A tyrosine on a strand of bacterial elongation factor P, the target, was the landmark of this site. With a methionine, an isoleucine and another tyrosine, it formed a largely nonpolar surface bordered by glutamates. An 85-residue minibinder met that surface with its second and fourth helices. Every gain, loss and unchanged result described here, like every structure, was computed rather than measured.

Target sequence: MATTSDISRGAFIRLNGELGVVMEYEHVTPNKTRAMYHVKLRNIRTGKIIEHRYRSGETVDMERVETKELQYIYKEGDALVCMDTTTYEQTMIDGSLVGDTLKFVKEEMLISVGFDSDENPIFAEAPTFVELEITYTEPGLKGDTATNTLKPATLETGAEIRIPLFVDTGEIVRIDTRTGEYVERVKK

Starting binder: GRNERDVERFLRQFAAAGMSPAQLRIARPMLRLFLAERARYEAGLFTAAQRRAFDRMYNALRRGEIRTMRELLQYLNVFVRAMKQ

Co-folded model of the target and the binder:
């Protein structure tokens, strides 16, 4: 039975039926009677960060999570068929577990998947950075006045992002999947 | 060797069937893993179940019956499970 003394960065805590990962925690004494733990949790399904306070010594509903990197092979309906590249065991990952970053995922990419103690997948994350080809964007003017102007572009996955005017169709770009934003062009 | 020649042959078949470059890169180590067991098969070191699983996959590959990544994984899954017994 876990308690507040077991809280650490990276621990998984279930709160109100939702699973979150501890981003930060702080032991505080706001009163002379009992210390508190202020915990910043990121909901693994939504990415939303919430703060929660526990009384020192309170029971904490911790989840034991094993994370594996699995290779995405192909999509079947709304599920990603993924495989452990060392054991070749297959796992079907519901696309909803990947969330909004799913639009940046293509075959062959490694997906980080968390499993609970019953070996059920409970979250999945795209790589933080991905490199994808632009399949369409309007030609842009190169000039002294256009350095901060962005235009829409379609990626090979079908997702739309905004890119600098100097980037053209056919180029490969690095994208931060956490923000959905262009980072840089990838040199060949 | 014989295994690498067969890997290249089967990958050409997969490409002709429409598998993407990414799928071909994924398939290559799968084919290597599978064919690496051929020497043990030929030496009589397989159980009857393992021999059946090897034969099913090898014959499907040879006959060009595996045309999609889904089909490849279905055959491989049966083989891998048989090898764990």
């Amino acid at each position: 039975m876990a308690t507040t003394s077991d809280i650490s960065r990276g621990a998984f805590i279930r709160l109100n039926g939702e699973l979150g990962v501890v981003m930060e925690y702080e032991h505080v004494t706001p009163n002379k009677t009992r210390a508190m733990y202020h915990v910043k949790l990121r909901n693994i399904r939504t990415g939303k960060i919430i703060e929660h306070r526990y009384r020192s010594g309170e029971t904490v509903d911790m989840e034991r999570v094993e994370t594996k990197e699995l290779q995405y092979i192909y999509k079947e309906g709304d599920a990603l068929v993924c495989m452990d590249t060392t054991t070749y065991e297959q796992t079907m990952i519901d696309g909803s577990l990947v969330g909004d970053t799913l639009k940046f995922v293509k075959e062959e990419m490694l997906i980080s998947v968390g499993f609970d103690s019953d070996e059920n997948p409970i979250f999945a994350e795209a790589p933080t950075f991905v490199e994808l080809e632009i399949t369409y964007t309007e030609p842009g003017l190169k000039g002294d006045t256009a350095t901060n102007t962005l235009k829409p572009a379609t990626l090979e996955t079908g997702a739309e992002i905004r890119i600098p005017l100097f980037v053209d169709t056919g180029e490969i770009v690095r994208i931060d999947t956490r923000t959905g934003e262009y980072v840089e062009r990838v040199k060949k | 060797g014989r295994n690498e020649r067969d890997v290249e042959r089967f990958l050409r078949q997969f490409a002709a069937a429409g598998m993407s470059p990414a799928q071909l890169r994924i398939a290559r180590p799968m084919l290597r893993l599978f064919l690496a067991e051929r020497a043990r098969y030929e030496a009589g070191l397989f159980t009857a179940a393992q021999r059946r699983a090897f034969d099913r996959m090898y014959n499907a590959l040879r006959r060009g019956e595996i045309r999609t990544m889904r089909e490849l994984l279905q055959y491989l899954n049966v083989f891998v499970r048989a090898m764990k017994q």

Each variant was built on, and compared with, the best design up to that point, called the template.

## Arg70→Asn

Predicted affinity decreased with Arg70→Asn, in the binder's fourth helix. The arginine had rested against target Tyr74 and formed a salt bridge with Glu76. Asparagine is short and neutral, so losing that charge pair was a likely cause, although the variant could not be placed reliably.

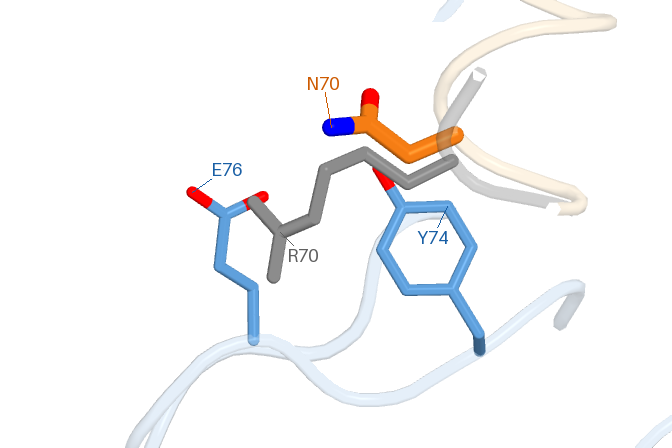
Binder Arg70→Asn, with the old side chain in gray, the new one in orange, and target Tyr74 and Glu76 in blue. These views use one predicted model apiece and draw its polar contacts as dashes; the discussion ignores those that don't recur across predictions.

## Met30→Ile

Met30→Ile, in the second helix, ranked higher and became the template. Methionine had contacted target Met83, whereas isoleucine reached both Met83 and Tyr88, and binder Leu76 also settled against Tyr88. The branched, less flexible side chain may have seated both helices better around that ring.

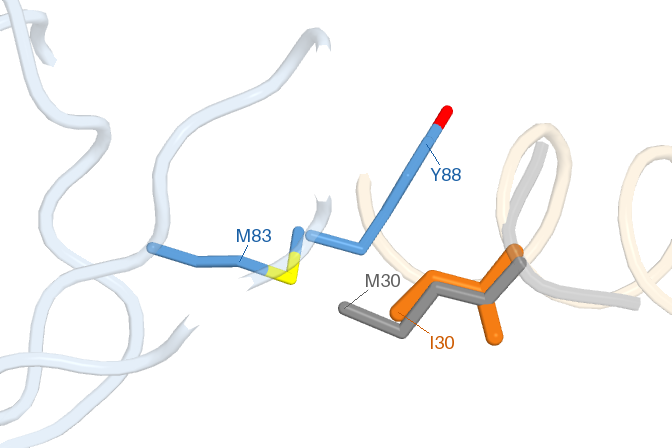
Binder Met30→Ile beside target Met83 and Tyr88.

## Lys84→Arg

The ranking hardly moved with Lys84→Arg, so the template kept lysine. At this end of the fourth helix, arginine preserved the salt bridge to target Glu89, lay against that residue and added a hydrogen bond to the backbone of Thr87. Either positive side chain apparently served.

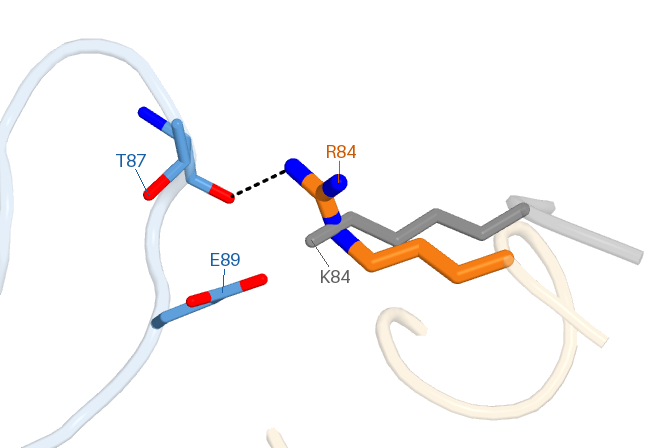
Binder Lys84→Arg with target Thr87 and Glu89.

## Ile30→Trp

The Ile30→Trp variant ranked far lower. Isoleucine had fitted against target Met83 and Tyr88, but tryptophan yielded no dependable model of the complex. Its double ring was probably too large for the space.

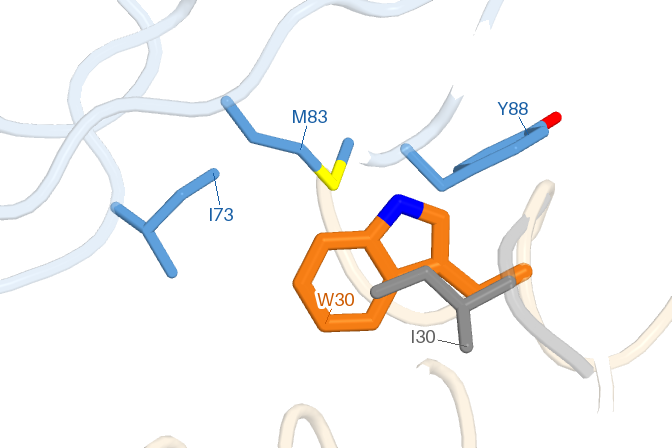
Binder Ile30→Trp near target Ile73, Met83 and Tyr88.

## Ile26→Ala

Ile26→Ala, in the second helix, decreased predicted affinity. Isoleucine had leaned on target Ile73 and Glu108, while alanine only grazed Ile73. A lone methyl group presumably covered too little of the nonpolar surface.

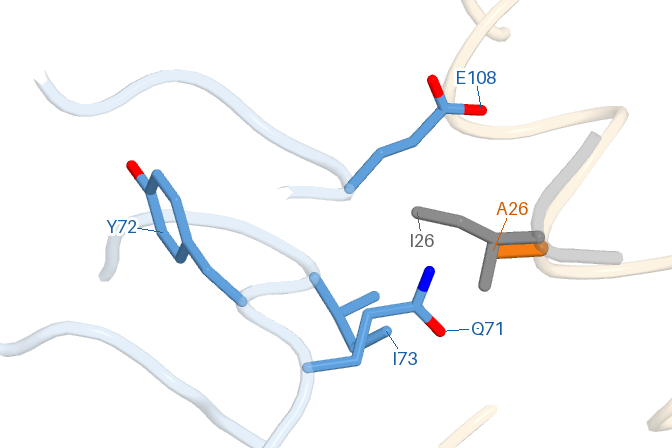
Binder Ile26→Ala with target Gln71, Tyr72, Ile73 and Glu108.

## Leu73→Glu

A large decrease in predicted affinity followed Leu73→Glu. This fourth-helix leucine had nestled among target Ile73, Tyr74 and Gln90, with a backbone hydrogen bond to Gln90. The variant's placement was uncertain, but burying a charge among these neighbours would be expected to carry a heavy cost.

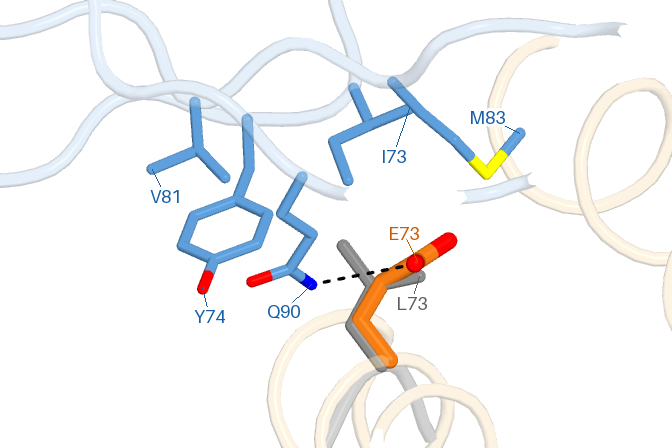
Binder Leu73→Glu among target Ile73, Tyr74, Val81, Met83 and Gln90.

## Arg25→Glu

Reversing a charge in the second helix with Arg25→Glu lowered the ranking. Arginine had lain along target Glu108 in a salt bridge. Glutamate made no consistent contact, and binder Met69 also lost touch with target Tyr74. Replacing an attraction with a repulsion was the likely cause.

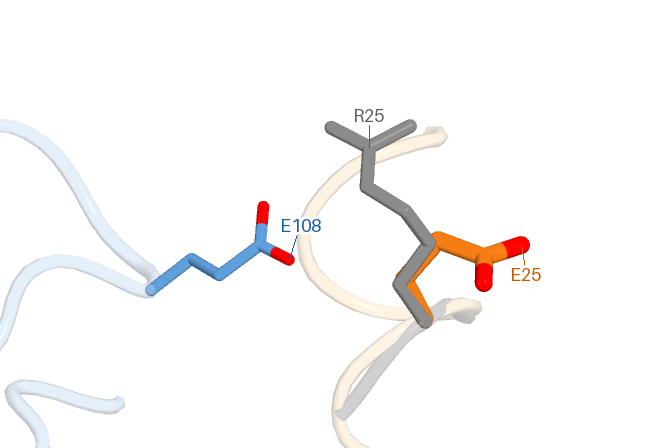
Binder Arg25→Glu and target Glu108.

## Arg70→Phe

With Arg70→Phe, predicted affinity decreased sharply. Phenylalanine still met target Tyr74 but could not form the salt bridge to Glu76. This suggested that contact with the tyrosine was insufficient without a charged partner for the glutamate.

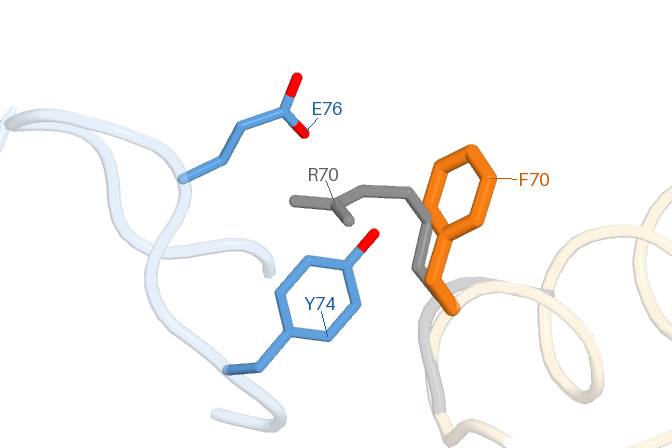
Binder Arg70→Phe beside target Tyr74 and Glu76.

## Val80→Tyr

Val80→Tyr, in the fourth helix, ranked far below the template. Valine had only brushed target Thr87 and Tyr88, and the tyrosine variant had no trustworthy docked arrangement. Light as valine's contact was, there may have been little room for anything larger.

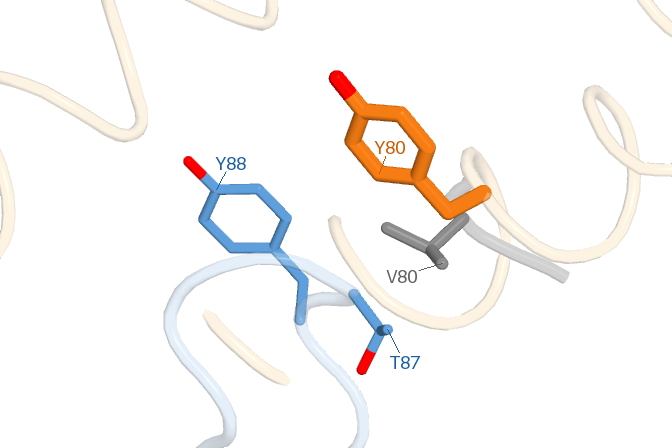
Binder Val80→Tyr near target Thr87 and Tyr88.

## Ile30→Glu

The substitution Ile30→Glu decreased predicted affinity. Glutamate stayed against target Tyr88 and hydrogen-bonded to it, but gave up Met83.

Contacts also shifted elsewhere. Binder Ala22 met target Glu107, binder Ile26 met target Gln71, and binder Arg70 gained a backbone hydrogen bond to target Gln90. Meanwhile binder Leu33 left target Tyr88, and binder Leu73 lost both its contact with target Tyr74 and its backbone hydrogen bond to Gln90. The new interactions apparently did not repay the loss of nonpolar packing.

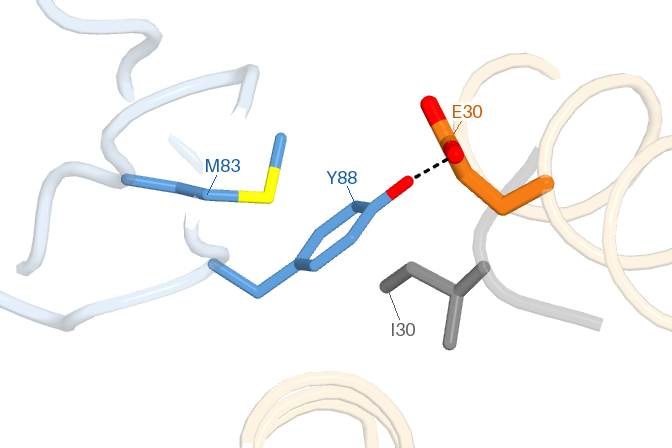
Binder Ile30→Glu with target Met83 and Tyr88.

## Asn77→Arg

Predicted affinity increased with Asn77→Arg, which joined Ile30 in the template. Both the old and new side chains at this fourth-helix position only skimmed target Gln90, so the contacts did not explain the gain. Added positive charge near an acidic surface was one possibility.

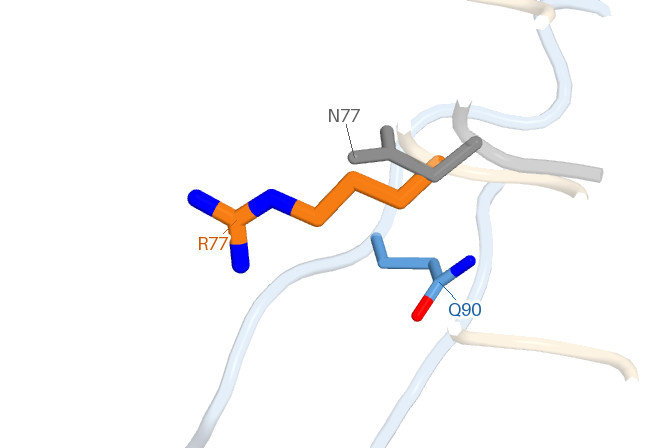
Binder Asn77→Arg beside target Gln90.

## Leu76→Tyr

Leu76→Tyr ranked much lower. From the fourth helix, leucine had made light contact with target Met83, Tyr88 and Gln90, whereas the variant could not be positioned with confidence. As at binder position 80, a bulky ring may have crowded the interface.

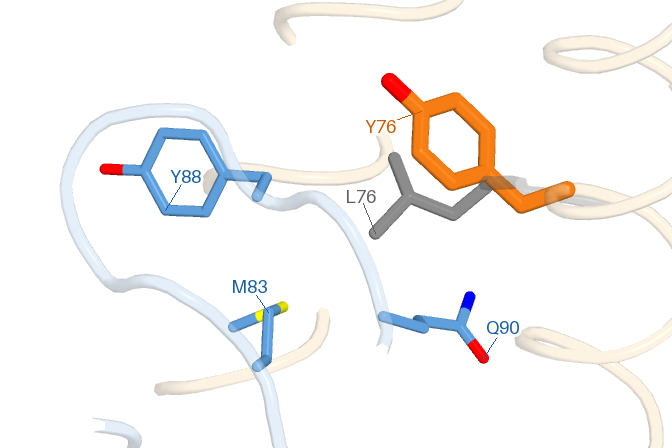
Binder Leu76→Tyr among target Met83, Tyr88 and Gln90.

## Ile26→Leu

Ile26→Leu left predicted affinity essentially unchanged and was not carried forward. Leucine retained the contacts with target Ile73 and Glu108 and added Gln71. Taken with the alanine result, this suggested that nonpolar bulk mattered more here than the pattern of branching.

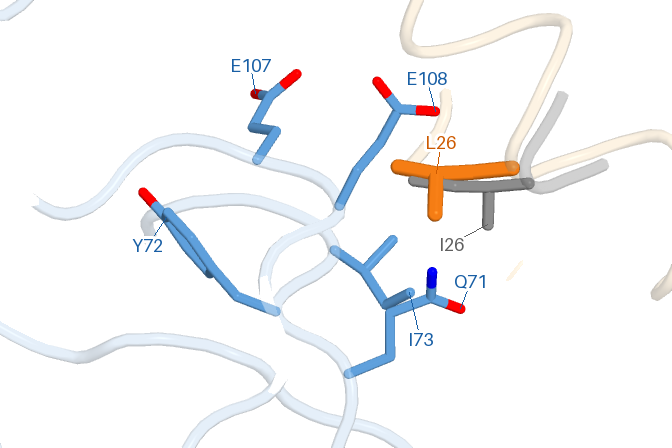
Binder Ile26→Leu with target Gln71, Tyr72, Ile73, Glu107 and Glu108.

## Arg70→Asn on the updated template

Repeated with Ile30 and Arg77 in place, Arg70→Asn again ranked lower. This time asparagine could be seen touching target Tyr74 and hydrogen-bonding to it. However, the Glu76 salt bridge was gone, and binder Met69 lost its contact with Tyr74. All the replacements at this position thus pointed to the value of the positive charge.

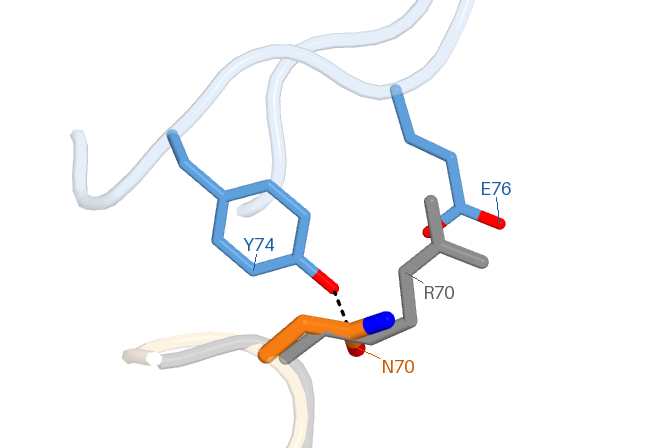
Binder Arg70→Asn near target Tyr74 and Glu76.

## Gln23→His

The Gln23→His variant ranked higher and took over as the template. In the preceding template, this second-helix glutamine had made only glancing contact with target Glu107. Histidine sat against Glu107 and hydrogen-bonded both to it and to the backbone of target Ile73, while binder Ile26 gained contact with target Gln71. Linking a loop and a strand of the target may have steadied this end of the helix.

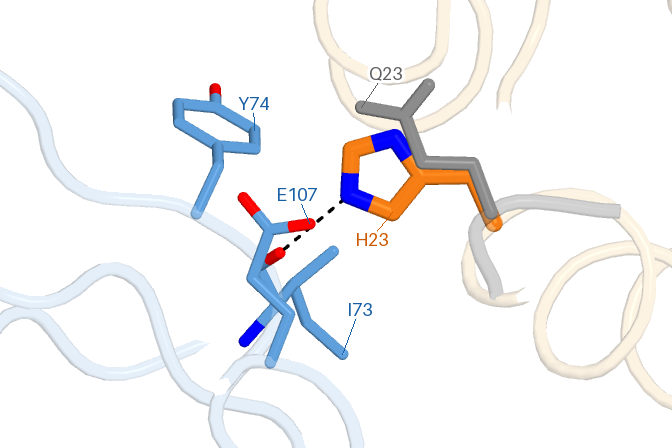
Binder Gln23→His with target Ile73, Tyr74 and Glu107.

## Leu73→Phe

Leu73→Phe brought a decrease in predicted affinity. Phenylalanine kept leucine's contacts with target Ile73, Tyr74 and Gln90, including the backbone hydrogen bond, and also reached Met83. Binder Ile26, however, parted from target Gln71. The ring may have nudged the helices out of their preferred fit, though it cost less than glutamate had.

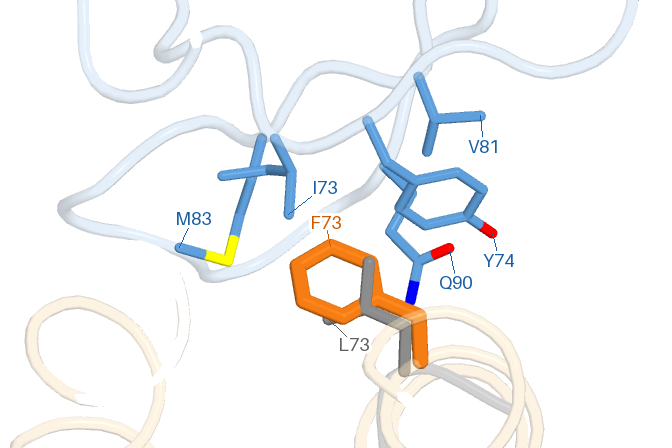
Binder Leu73→Phe among target Ile73, Tyr74, Val81, Met83 and Gln90.

## Ile30→Trp on the updated template

With His23 and Arg77 present, Ile30→Trp still ranked far lower. Tryptophan touched target Ile73 as well as isoleucine's partners, Met83 and Tyr88, while binder Ile26 lost target Gln71. These contacts alone did not explain so large a drop, but they were compatible with an oversized side chain displacing the helix.

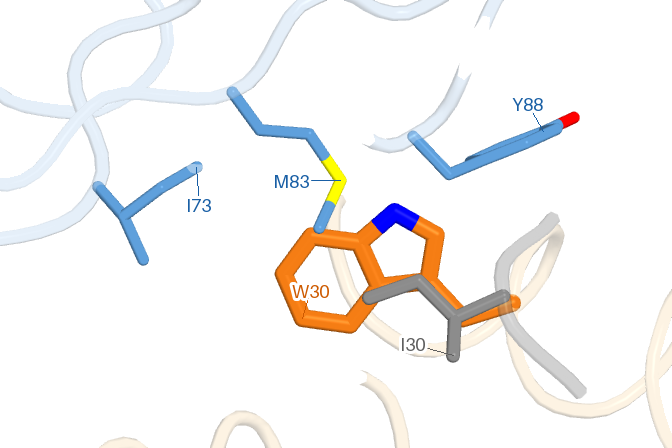
Binder Ile30→Trp beside target Ile73, Met83 and Tyr88.

## Leu33→Val

Leu33→Val ranked about level with the template, which retained leucine. Both side chains reached target Tyr88 from the second helix, so the smaller one seemed sufficient.

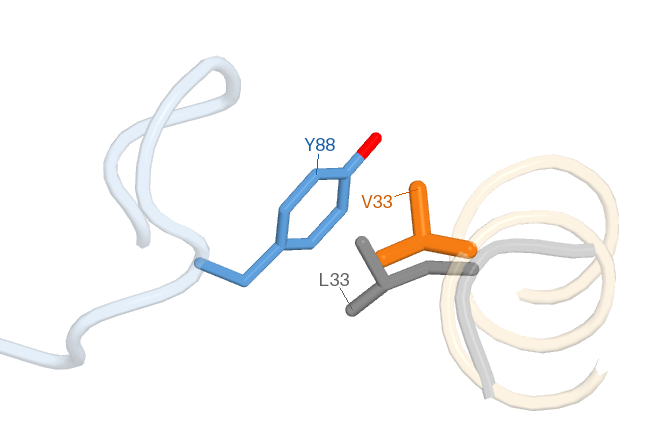
Binder Leu33→Val and target Tyr88.

## What the predictions favored

The best design carried Gln23→His, Met30→Ile and Asn77→Arg. It ranked far higher than the start, and its interface was predicted with confidence. In this model, binder Arg77 lay against target Gln90 and hydrogen-bonded to it.

Final binder: GRNERDVERFLRQFAAAGMSPAHLRIARPILRLFLAERARYEAGLFTAAQRRAFDRMYNALRRGEIRTMRELLQYLRVFVRAMKQ

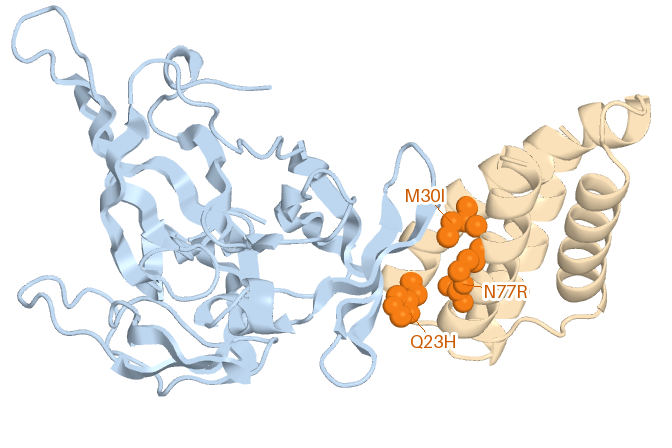
The final complex, with the target in pale blue, the binder in pale orange, and the substituted side chains His23, Ile30 and Arg77 as orange spheres.

At the centre, the predictions favored medium-sized nonpolar side chains. Binder Ile26, Met69 and Leu73 covered the region of target Ile73 and Tyr74, while binder Ile30, Leu33 and Leu76 covered that of target Met83 and Tyr88. Leucine served about equally at binder position 26, as did valine at 33.

Around that centre, they favored positive charges and hydrogen-bonding groups. Binder Arg25 paired with target Glu108, binder Arg70 with target Glu76, and lysine or arginine at 84 with target Glu89. Histidine was preferred at 23, facing target Glu107, and arginine at 77, facing target Gln90.

In the binder, the predictions argued against shrinking position 26 to alanine, placing glutamate at 25, 30 or 73, and removing the charge at 70. They also disfavored the aromatic substitutions tried at 30, 70, 73, 76 and 80, even where a ring touched more of the target.